The target is a thioesterase family protein from an unclassified Salinibacterium.

Target sequence: MDAYGHVNNVEILRLVEEARVRVLWRGDGSVHDVPTAVLDPGTGSTWTVVARLETEYLAQMPYLRQPIDIEVWFGAIGGASFDMSFELFSPAGLVPRVLFARASVTLVTVDAGDGRPTRIPRSYREAWADYTEEPVAFTRRSRG

Starting minibinder sequence: MKLVVVIQQIGEFKAYAVLPKGEAEPTLLLIVNADTGEEVYVETKKGATPRDLTLKEAEEIWNEWYKEYEANN

Co-folded model of the target and the binder:
């Protein structure tokens, strides 16, 4: 991906986005999505926008045909905003398990028609509850 | 509980599986062709997962879907 044969930081952010989409958004009308995939691009009136993204890069991810395991969970769920945590790992059970990166994303639920913040529907809260844990902890903090 | 998203880049394809952490990997995959942006959900009867999918297998799955798509459109 980059000139040194490693996945660059932009591609890591793309992987986080892809994992987020797979966790939050229903596929093409399929019921095979995970229970958390409650957003419907075809008929849904509620969308999300990213308000904040934080990342920590811990190890270089080699560009090879290596699969990536991304652990994803929900953090604080507010009235119209919620957090998602991500950890990007090498595949379980194969080579030494390596943590490549951590990310935290804050999302706001918005009305698809006018783009203004709207309350998180009760059904979304219910779908996400079992997948809510303490947010990812970063190695470095903003305060010294 | 956490979810796991498994992502494999295979030539022009990406293959995805999503599952609760600690559960057995599903037989249902999402395959995406980067050249067209089209997405195909495929239940693999041979137990293939994103981790084990080869380029030849991804091409076969995509071509089978595309033949059916063309026949119906």
């Amino acid at each position: 991906m980059d000139a040194y044969g490693h996945v660059n930081n932009v591609e890591i952010l793309r992987l986080v986005e892809e994992a987020r989409v797979r966790v939050l958004w229903r596929g093409d009308g399929s019921v095979h999505d995970v229970p958390t995939a409650v957003l419907d691009p075809g008929t849904g009136s509620t969308w999300t926008v990213v308000a904040r993204l934080e990342t920590e890069y811990l190890a270089q991810m080699p560009y090879l045909r290596q699969p990536i395991d991304i652990e994803v969970w929900f953090g604080a769920i507010g009235g119209a905003s919620f957090d998602m945590s991500f950890e990007l790992f090498s595949p379980a059970g194969l080579v030494p398990r390596v943590l490549f990166a951590r990310a935290s994303v804050t999302l706001v639920t918005v009305d698809a028609g006018d783009g203004r913040p709207t309350r998180i529907p009760r059904s979304y809260r219910e779908a996400w509850a079992d997948y809510t844990e303490e947010p990812v902890a970063f190695t470095r903090r903003s305060r010294g | 509980m956490k979810l796991v998203v498994v992502i494999q880049q295979i030539g022009e394809f990406k293959a995805y599986a999503v599952l609760p952490k600690g559960e057995a990997e599903p037989t249902l995959l999402l395959i995406v062709n980067a050249d067209t942006g089209e997405e195909v959900y495929v239940e693999t009867k041979k137990g293939a997962t994103p981790r084990d999918l080869t380029l030849k297998e991804a091409e076969e799955i995509w071509n089978e879907w595309y033949k059916e798509y063309e026949a119906n459109n």

The complexes described here are computer models, and every binding outcome is a prediction drawn from them rather than a measurement.

The first variant, K2S+V18F, greatly reduces predicted binding. The binder's loop residue K2 forms a salt bridge with target E71 and touches W73 and E133, whereas serine offers E71 a hydrogen bond and loses E133. On the binder's second strand, F18 meets the same target residues as valine, R22 and V34, but neighboring Y16 no longer rests against target E18. The lost charge or the bulky ring could be responsible, and the starting design stays.

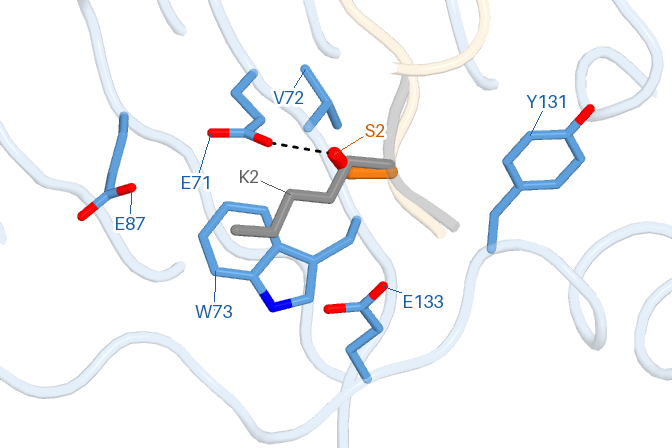
K2S near target E71, W73 and E133, with the old side chain gray, the new one orange and target residues blue. Only one of the repeated predictions is pictured each time, with dashes for its possible hydrogen bonds; some don't hold up in repeat predictions, and the text doesn't count them.

With T27L+A58V, predicted binding improves. On the binder's third strand, T27 has no steady target contact, while leucine reaches V34 in a target loop. Position 58 makes no lasting contact before or after. The new hydrophobic pairing is the likelier explanation, though the mutations are not tested apart. Both carry forward in the best design so far.

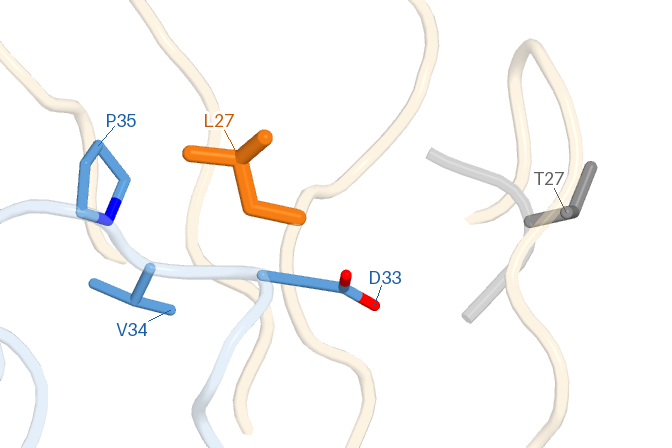
T27L beside target D33, V34 and P35, with the old binder laid onto the new pose.

K2W+K21H+L28M leaves predicted binding essentially unchanged and is not kept. Both binder lysines give up salt bridges to target E71: W2 hydrogen-bonds to it and lies against W73, while H21 only grazes it. M28 adds target R22 and H32 to leucine's contact with V34. Either the salt bridges matter little or the new contacts compensate.

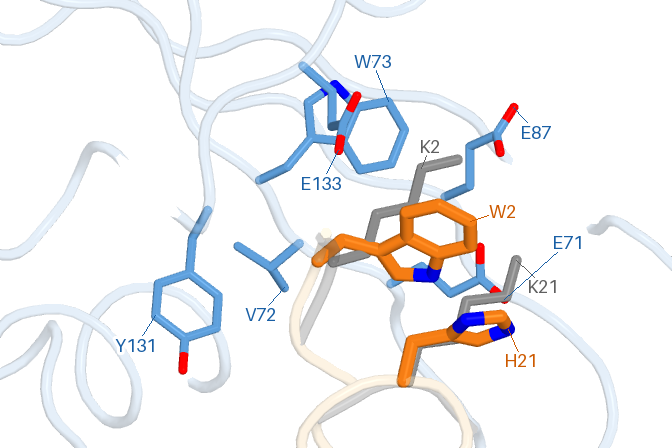
K2W and K21H around target E71, W73 and E133.

L3A+V6T+K21R falls far behind in the prediction. L3, on the binder's first strand, nestles against target V23, T36 and Y131. Alanine keeps the backbone hydrogen bond to V72 but, of those three, reaches only Y131. T6 gains a hydrogen bond to target D69, R21 loses E71, and binder L27 and L28 both lose V34. Since the previous variant tolerates losing the position 21 salt bridge, shrinking L3 is the leading suspect.

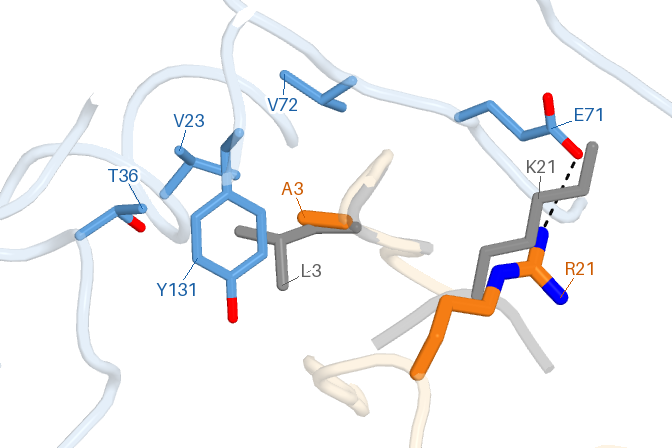
L3A and K21R with target V23, T36, E71 and Y131.

V5F+L28F is expected to hurt binding. Binder V5 sits against A19 and R22 of a target helix, and its backbone pairs with I70. Phenylalanine keeps these and adds side-chain contacts with E18 and I70, while F28 extends from target V34 to R22 and H32. Binder Y41 gains a hydrogen bond to R22, but L30 loses that residue and K14 loses its salt bridge to target E18. The rings may crowd the helix, disturbing existing contacts as they make new ones.

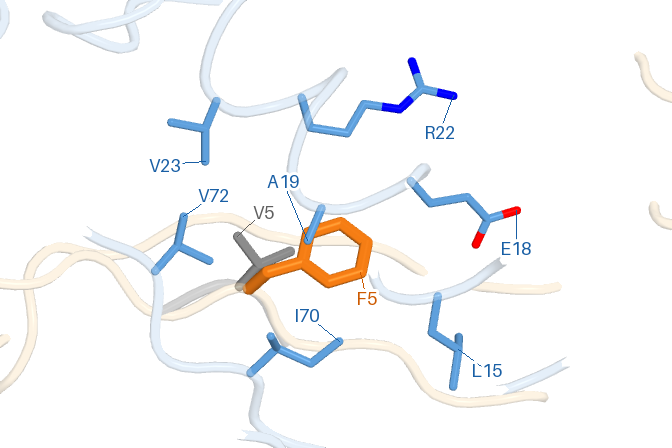
V5F among target E18, A19, R22 and I70.

The predicted effect of V6L+Q8E, both on the first strand, is neutral. Leucine lies against target D69, which valine only brushes. E8 still touches target P67 but cannot donate glutamine's hydrogen bond to the R65 backbone. Binder Q9 and R51 pick up contacts with target R65 and P91, yet the exchange brings no net benefit and is set aside.

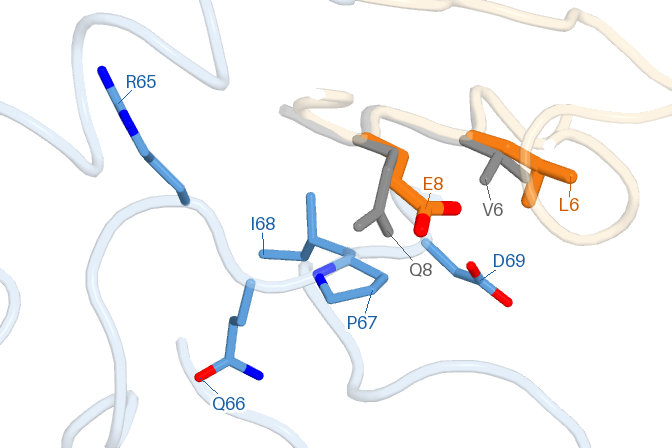
V6L and Q8E along target R65, P67 and D69.

V6H+I7E also comes out level in the prediction. H6 touches target P67 and hydrogen-bonds to D69. E7 retains isoleucine's contact with target L15 and backbone bond to I68, and gains a salt bridge to R14, though it sits near the like charge of E11. Binder K14 and Y16 lose their polar bonds to target E18. These gains and losses may cancel, and neither mutation is kept.

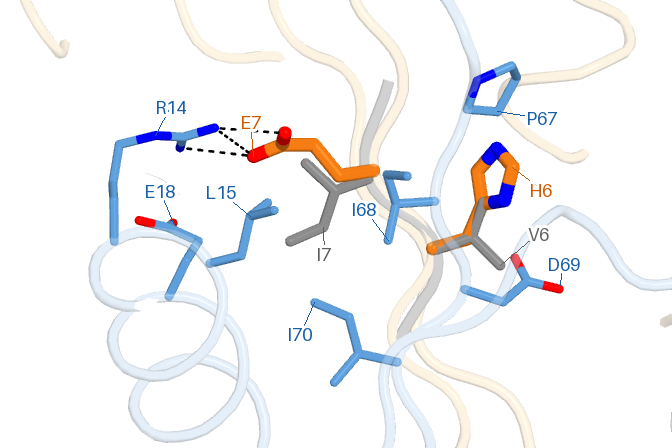
V6H and I7E near target R14, L15, P67 and D69.

Q8D+P20R+E39I comes out ahead in the prediction. At the binder's second strand, P20 has no steady target contact, but the long arginine hydrogen-bonds to target Y131. D8 keeps P67 and drops the R65 backbone bond, and loop position 39 trades a faint contact with target R22 for one with D28. Elsewhere, binder L27, Y66 and Y69 gain contacts with target P35, P67 and D69, respectively, while R51 loses P67 and its D69 salt bridge. The Y131 bond plausibly helps, but no mutation can be credited alone. All three join the best design so far.

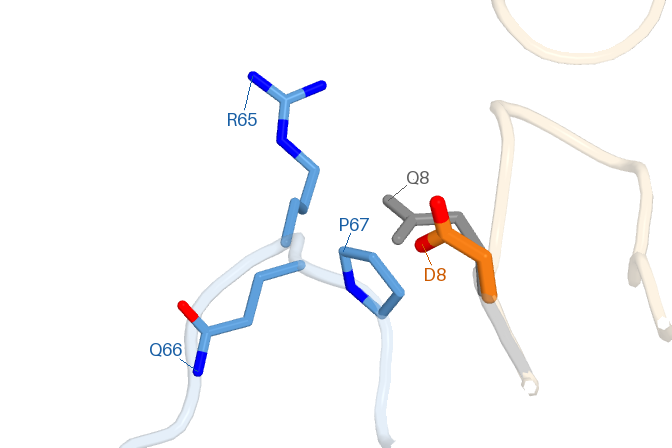
Q8D beside target R65, Q66 and P67.

Predicted binding holds steady with K2Q+K14N+Y66F, which is not adopted. Q2 exchanges the salt bridge to target E71 for a hydrogen bond to E133 and stays on W73. N14 loses the salt bridge to target E18, while F66, in a binder loop, adds P91 to its P67 contact. Neither lysine seems essential, which shifts suspicion for the first variant toward V18F.

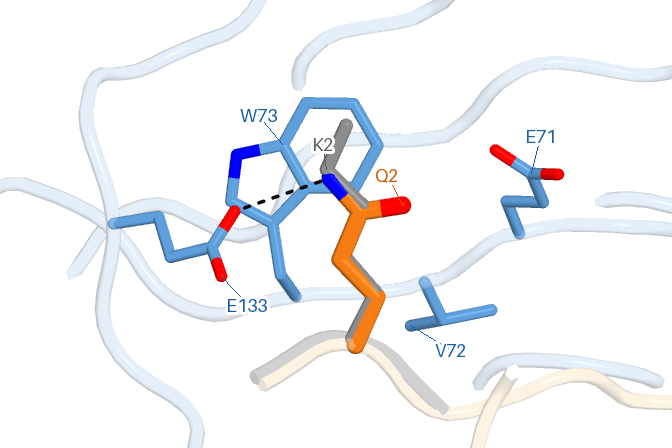
K2Q with target E71, W73 and E133.

M1Y+V5M+Y69N is inferior by the computed score. Y1 preserves methionine's backbone bonds to target D130 and E133 and its contact with Y131. M5 stretches to target E18, as phenylalanine does. In the binder's C-terminal loop, N69 loses tyrosine's hydrogen bond to target D69 and contact with A92, and neighboring E70 loses A92 too. Both the weakened loop contacts and a long, flexible side chain at position 5 could contribute.

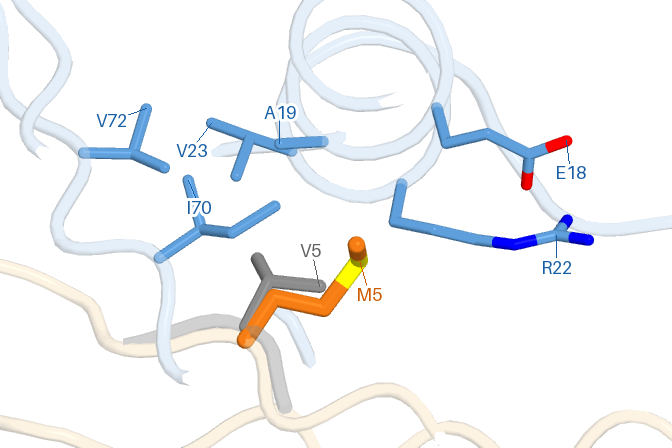
V5M against target E18, A19 and R22.

K2Q+V5Q has a strongly negative predicted effect. The model cannot place this binder reliably, so its contacts cannot be interpreted. K2Q is tolerated in an earlier variant, which points to V5Q. A polar amide probably suits the small nonpolar site by target A19 poorly and may unsettle the adjoining backbone pairing.

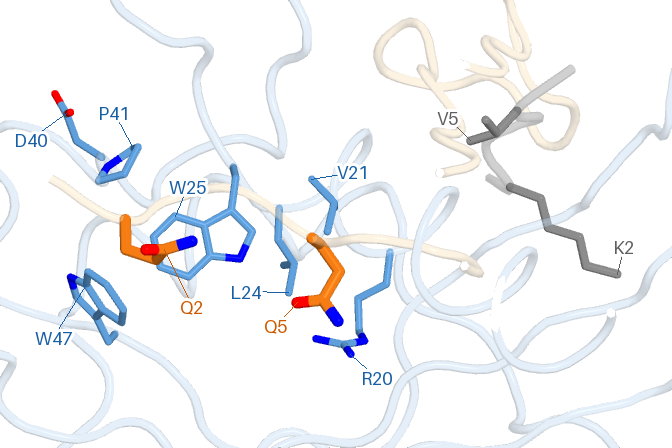
V5Q and K2Q laid onto the earlier design's pose, with target R20, V21, L24 and W25 among the residues drawn.

D8T+Y66A makes no appreciable difference to predicted binding and is not retained. Threonine touches target P67 just as aspartate does, while alanine gives up the tyrosine's contact with that proline. The ring at binder position 66 therefore appears dispensable.

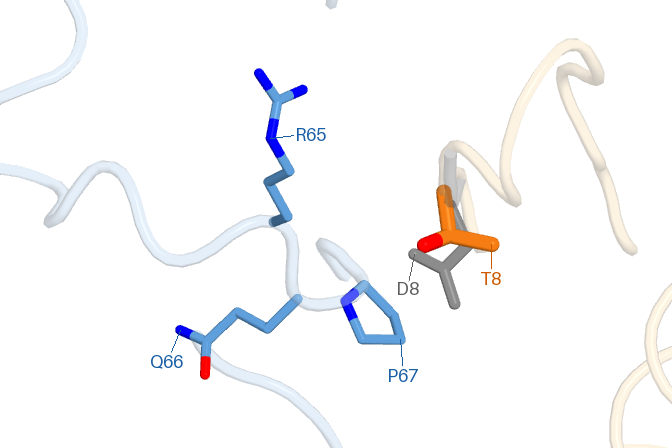
D8T next to target R65, Q66 and P67.

For M1N+D8F, the prediction is again a tie. N1 keeps methionine's contacts and adds a hydrogen bond to the target's D130 backbone. F8 spreads from P67 onto target R65 and Q66, and binder W62 gains P67 while L27 loses P35. Position 1 probably works mainly through its backbone, and the best design so far stands.

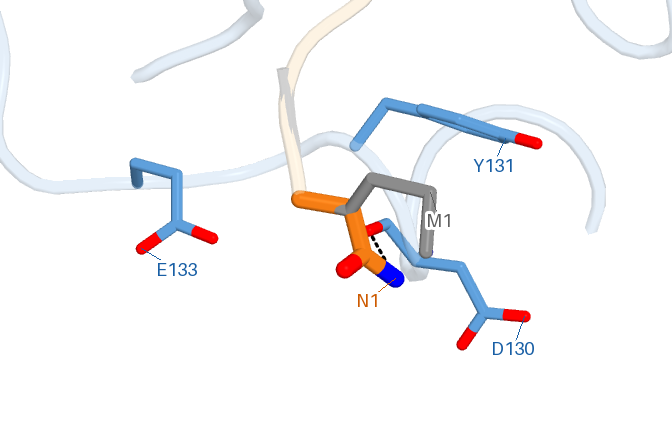
M1N with target D130, Y131 and E133.

D8I+Y66F is expected neither to help nor to hurt. Both residues keep target P67, with I8 adding Q66 and F66 adding P91. Extra nonpolar contact around this loop seems to earn little, so the variant is passed over.

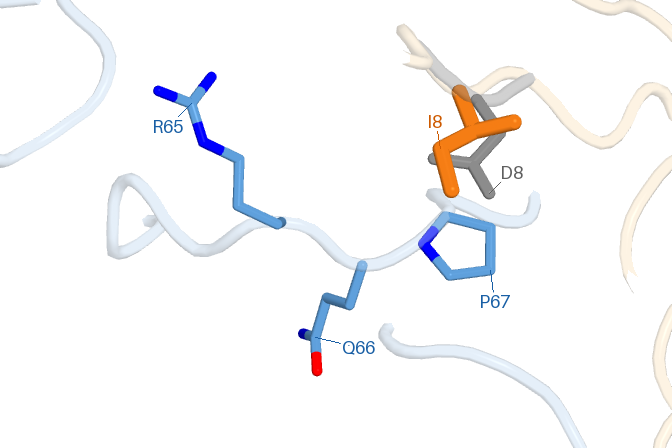
D8I alongside target R65, Q66 and P67.

D8E+Y66F likewise leaves predicted binding where it is and is dropped. Glutamate reaches target Q66 as well as P67, and F66 again adds P91. Because this variant differs from the previous one only at position 8, that site appears indifferent to a charged or hydrophobic side chain.

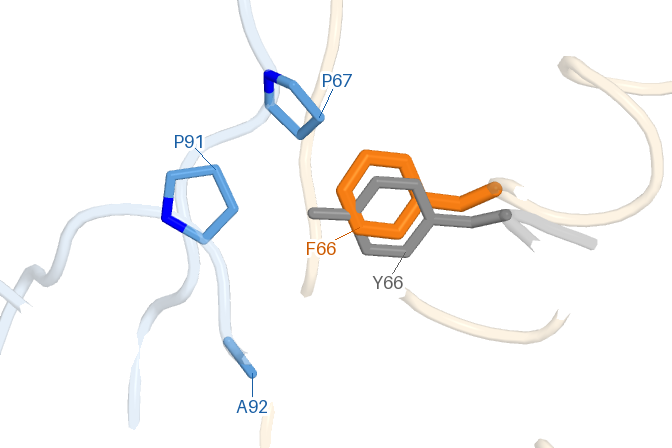
Y66F near target P67, P91 and A92.

I7A+L28M+K46L is on a par by the computed score and is not carried forward. A7 loses target L15 but preserves the backbone bond to I68. M28 touches target H32 as well as V34, and L46, in a binder loop, loses lysine's marginal contacts with V31 and D33. As with I7E, the result suggests that backbone pairing matters more here than side-chain identity.

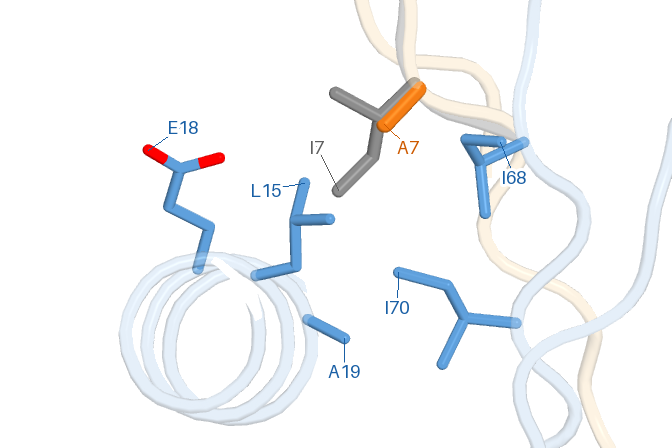
I7A near target L15 and I68.

Predicted binding drops sharply with L3N+K14R+Y16H, and the model finds no trustworthy placement for the binder. Asparagine replaces the leucine that sits against target V23, T36 and Y131. The other mutations alter K14, which pairs with target E18, and Y16, which hydrogen-bonds to E18 and leans on R22. Putting a polar group at position 3 is a likely cause, in keeping with the L3A variant, but losing the tyrosine may also matter.

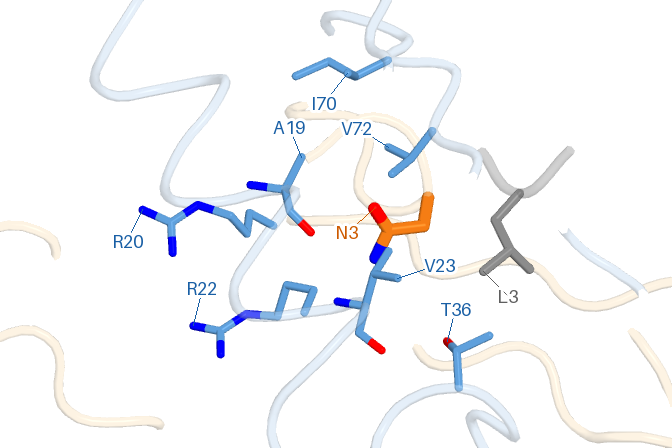
L3N laid onto the earlier design's pose, near target V23, T36 and V72.

V5I+D8R+R20E shows no clear change in predicted binding and is not taken up. I5 keeps valine's contacts and adds target V23 and V72. Unlike the other replacements at this position, it is both nonpolar and beta-branched, which suits a strand. R8 still touches target P67, and E20 hydrogen-bonds to Y131 as arginine does, so neither position seems to need a particular charge.

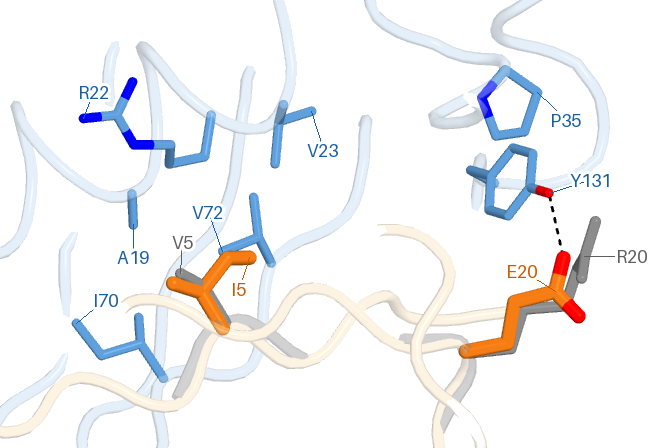
V5I and R20E with target A19, V23, V72 and Y131.

The best design overall combines T27L+A58V with Q8D+P20R+E39I. Its modeled interface is confident, and its predicted binding is far better than that of the starting design.

Final sequence: MKLVVVIDQIGEFKAYAVLRKGEAEPLLLLIVNADTGEIVYVETKKGATPRDLTLKEVEEIWNEWYKEYEANN

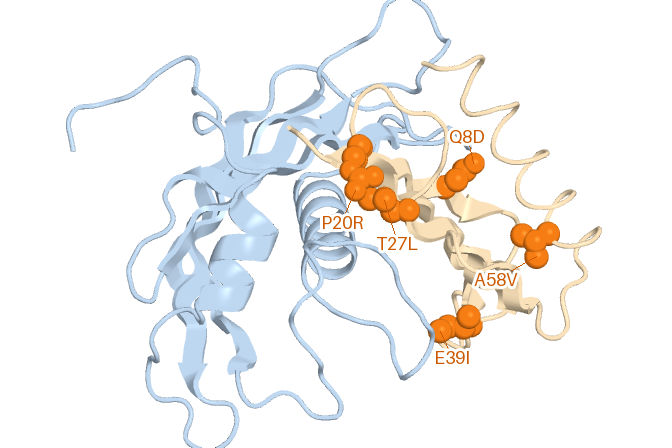
The final complex, with the target pale blue, the binder pale orange and side chains that differ from the start as orange spheres.

For this target, the predictions favor a binder strand whose positions 3, 5 and 7 pair through the backbone with target V72, I70 and I68. The side chains that seem to matter most are leucine at 3, against target V23, T36 and Y131, and valine or isoleucine at 5, against A19 and R22. Around this core, the favored design has leucine at 27 on target V34 and P35, a long hydrogen-bonding residue at 20 for Y131, and tyrosines at 16 and 69 that bond to E18 and D69. These preferences are inferred from combined mutations.

Binder positions 1, 2, 7, 8 and 66 accept varied side chains, and neither individual salt bridges nor added contacts around target P67 appear decisive. The predictions argue against a small or polar residue at 3, a long, aromatic or polar one at 5, and probably a bulky ring at 18.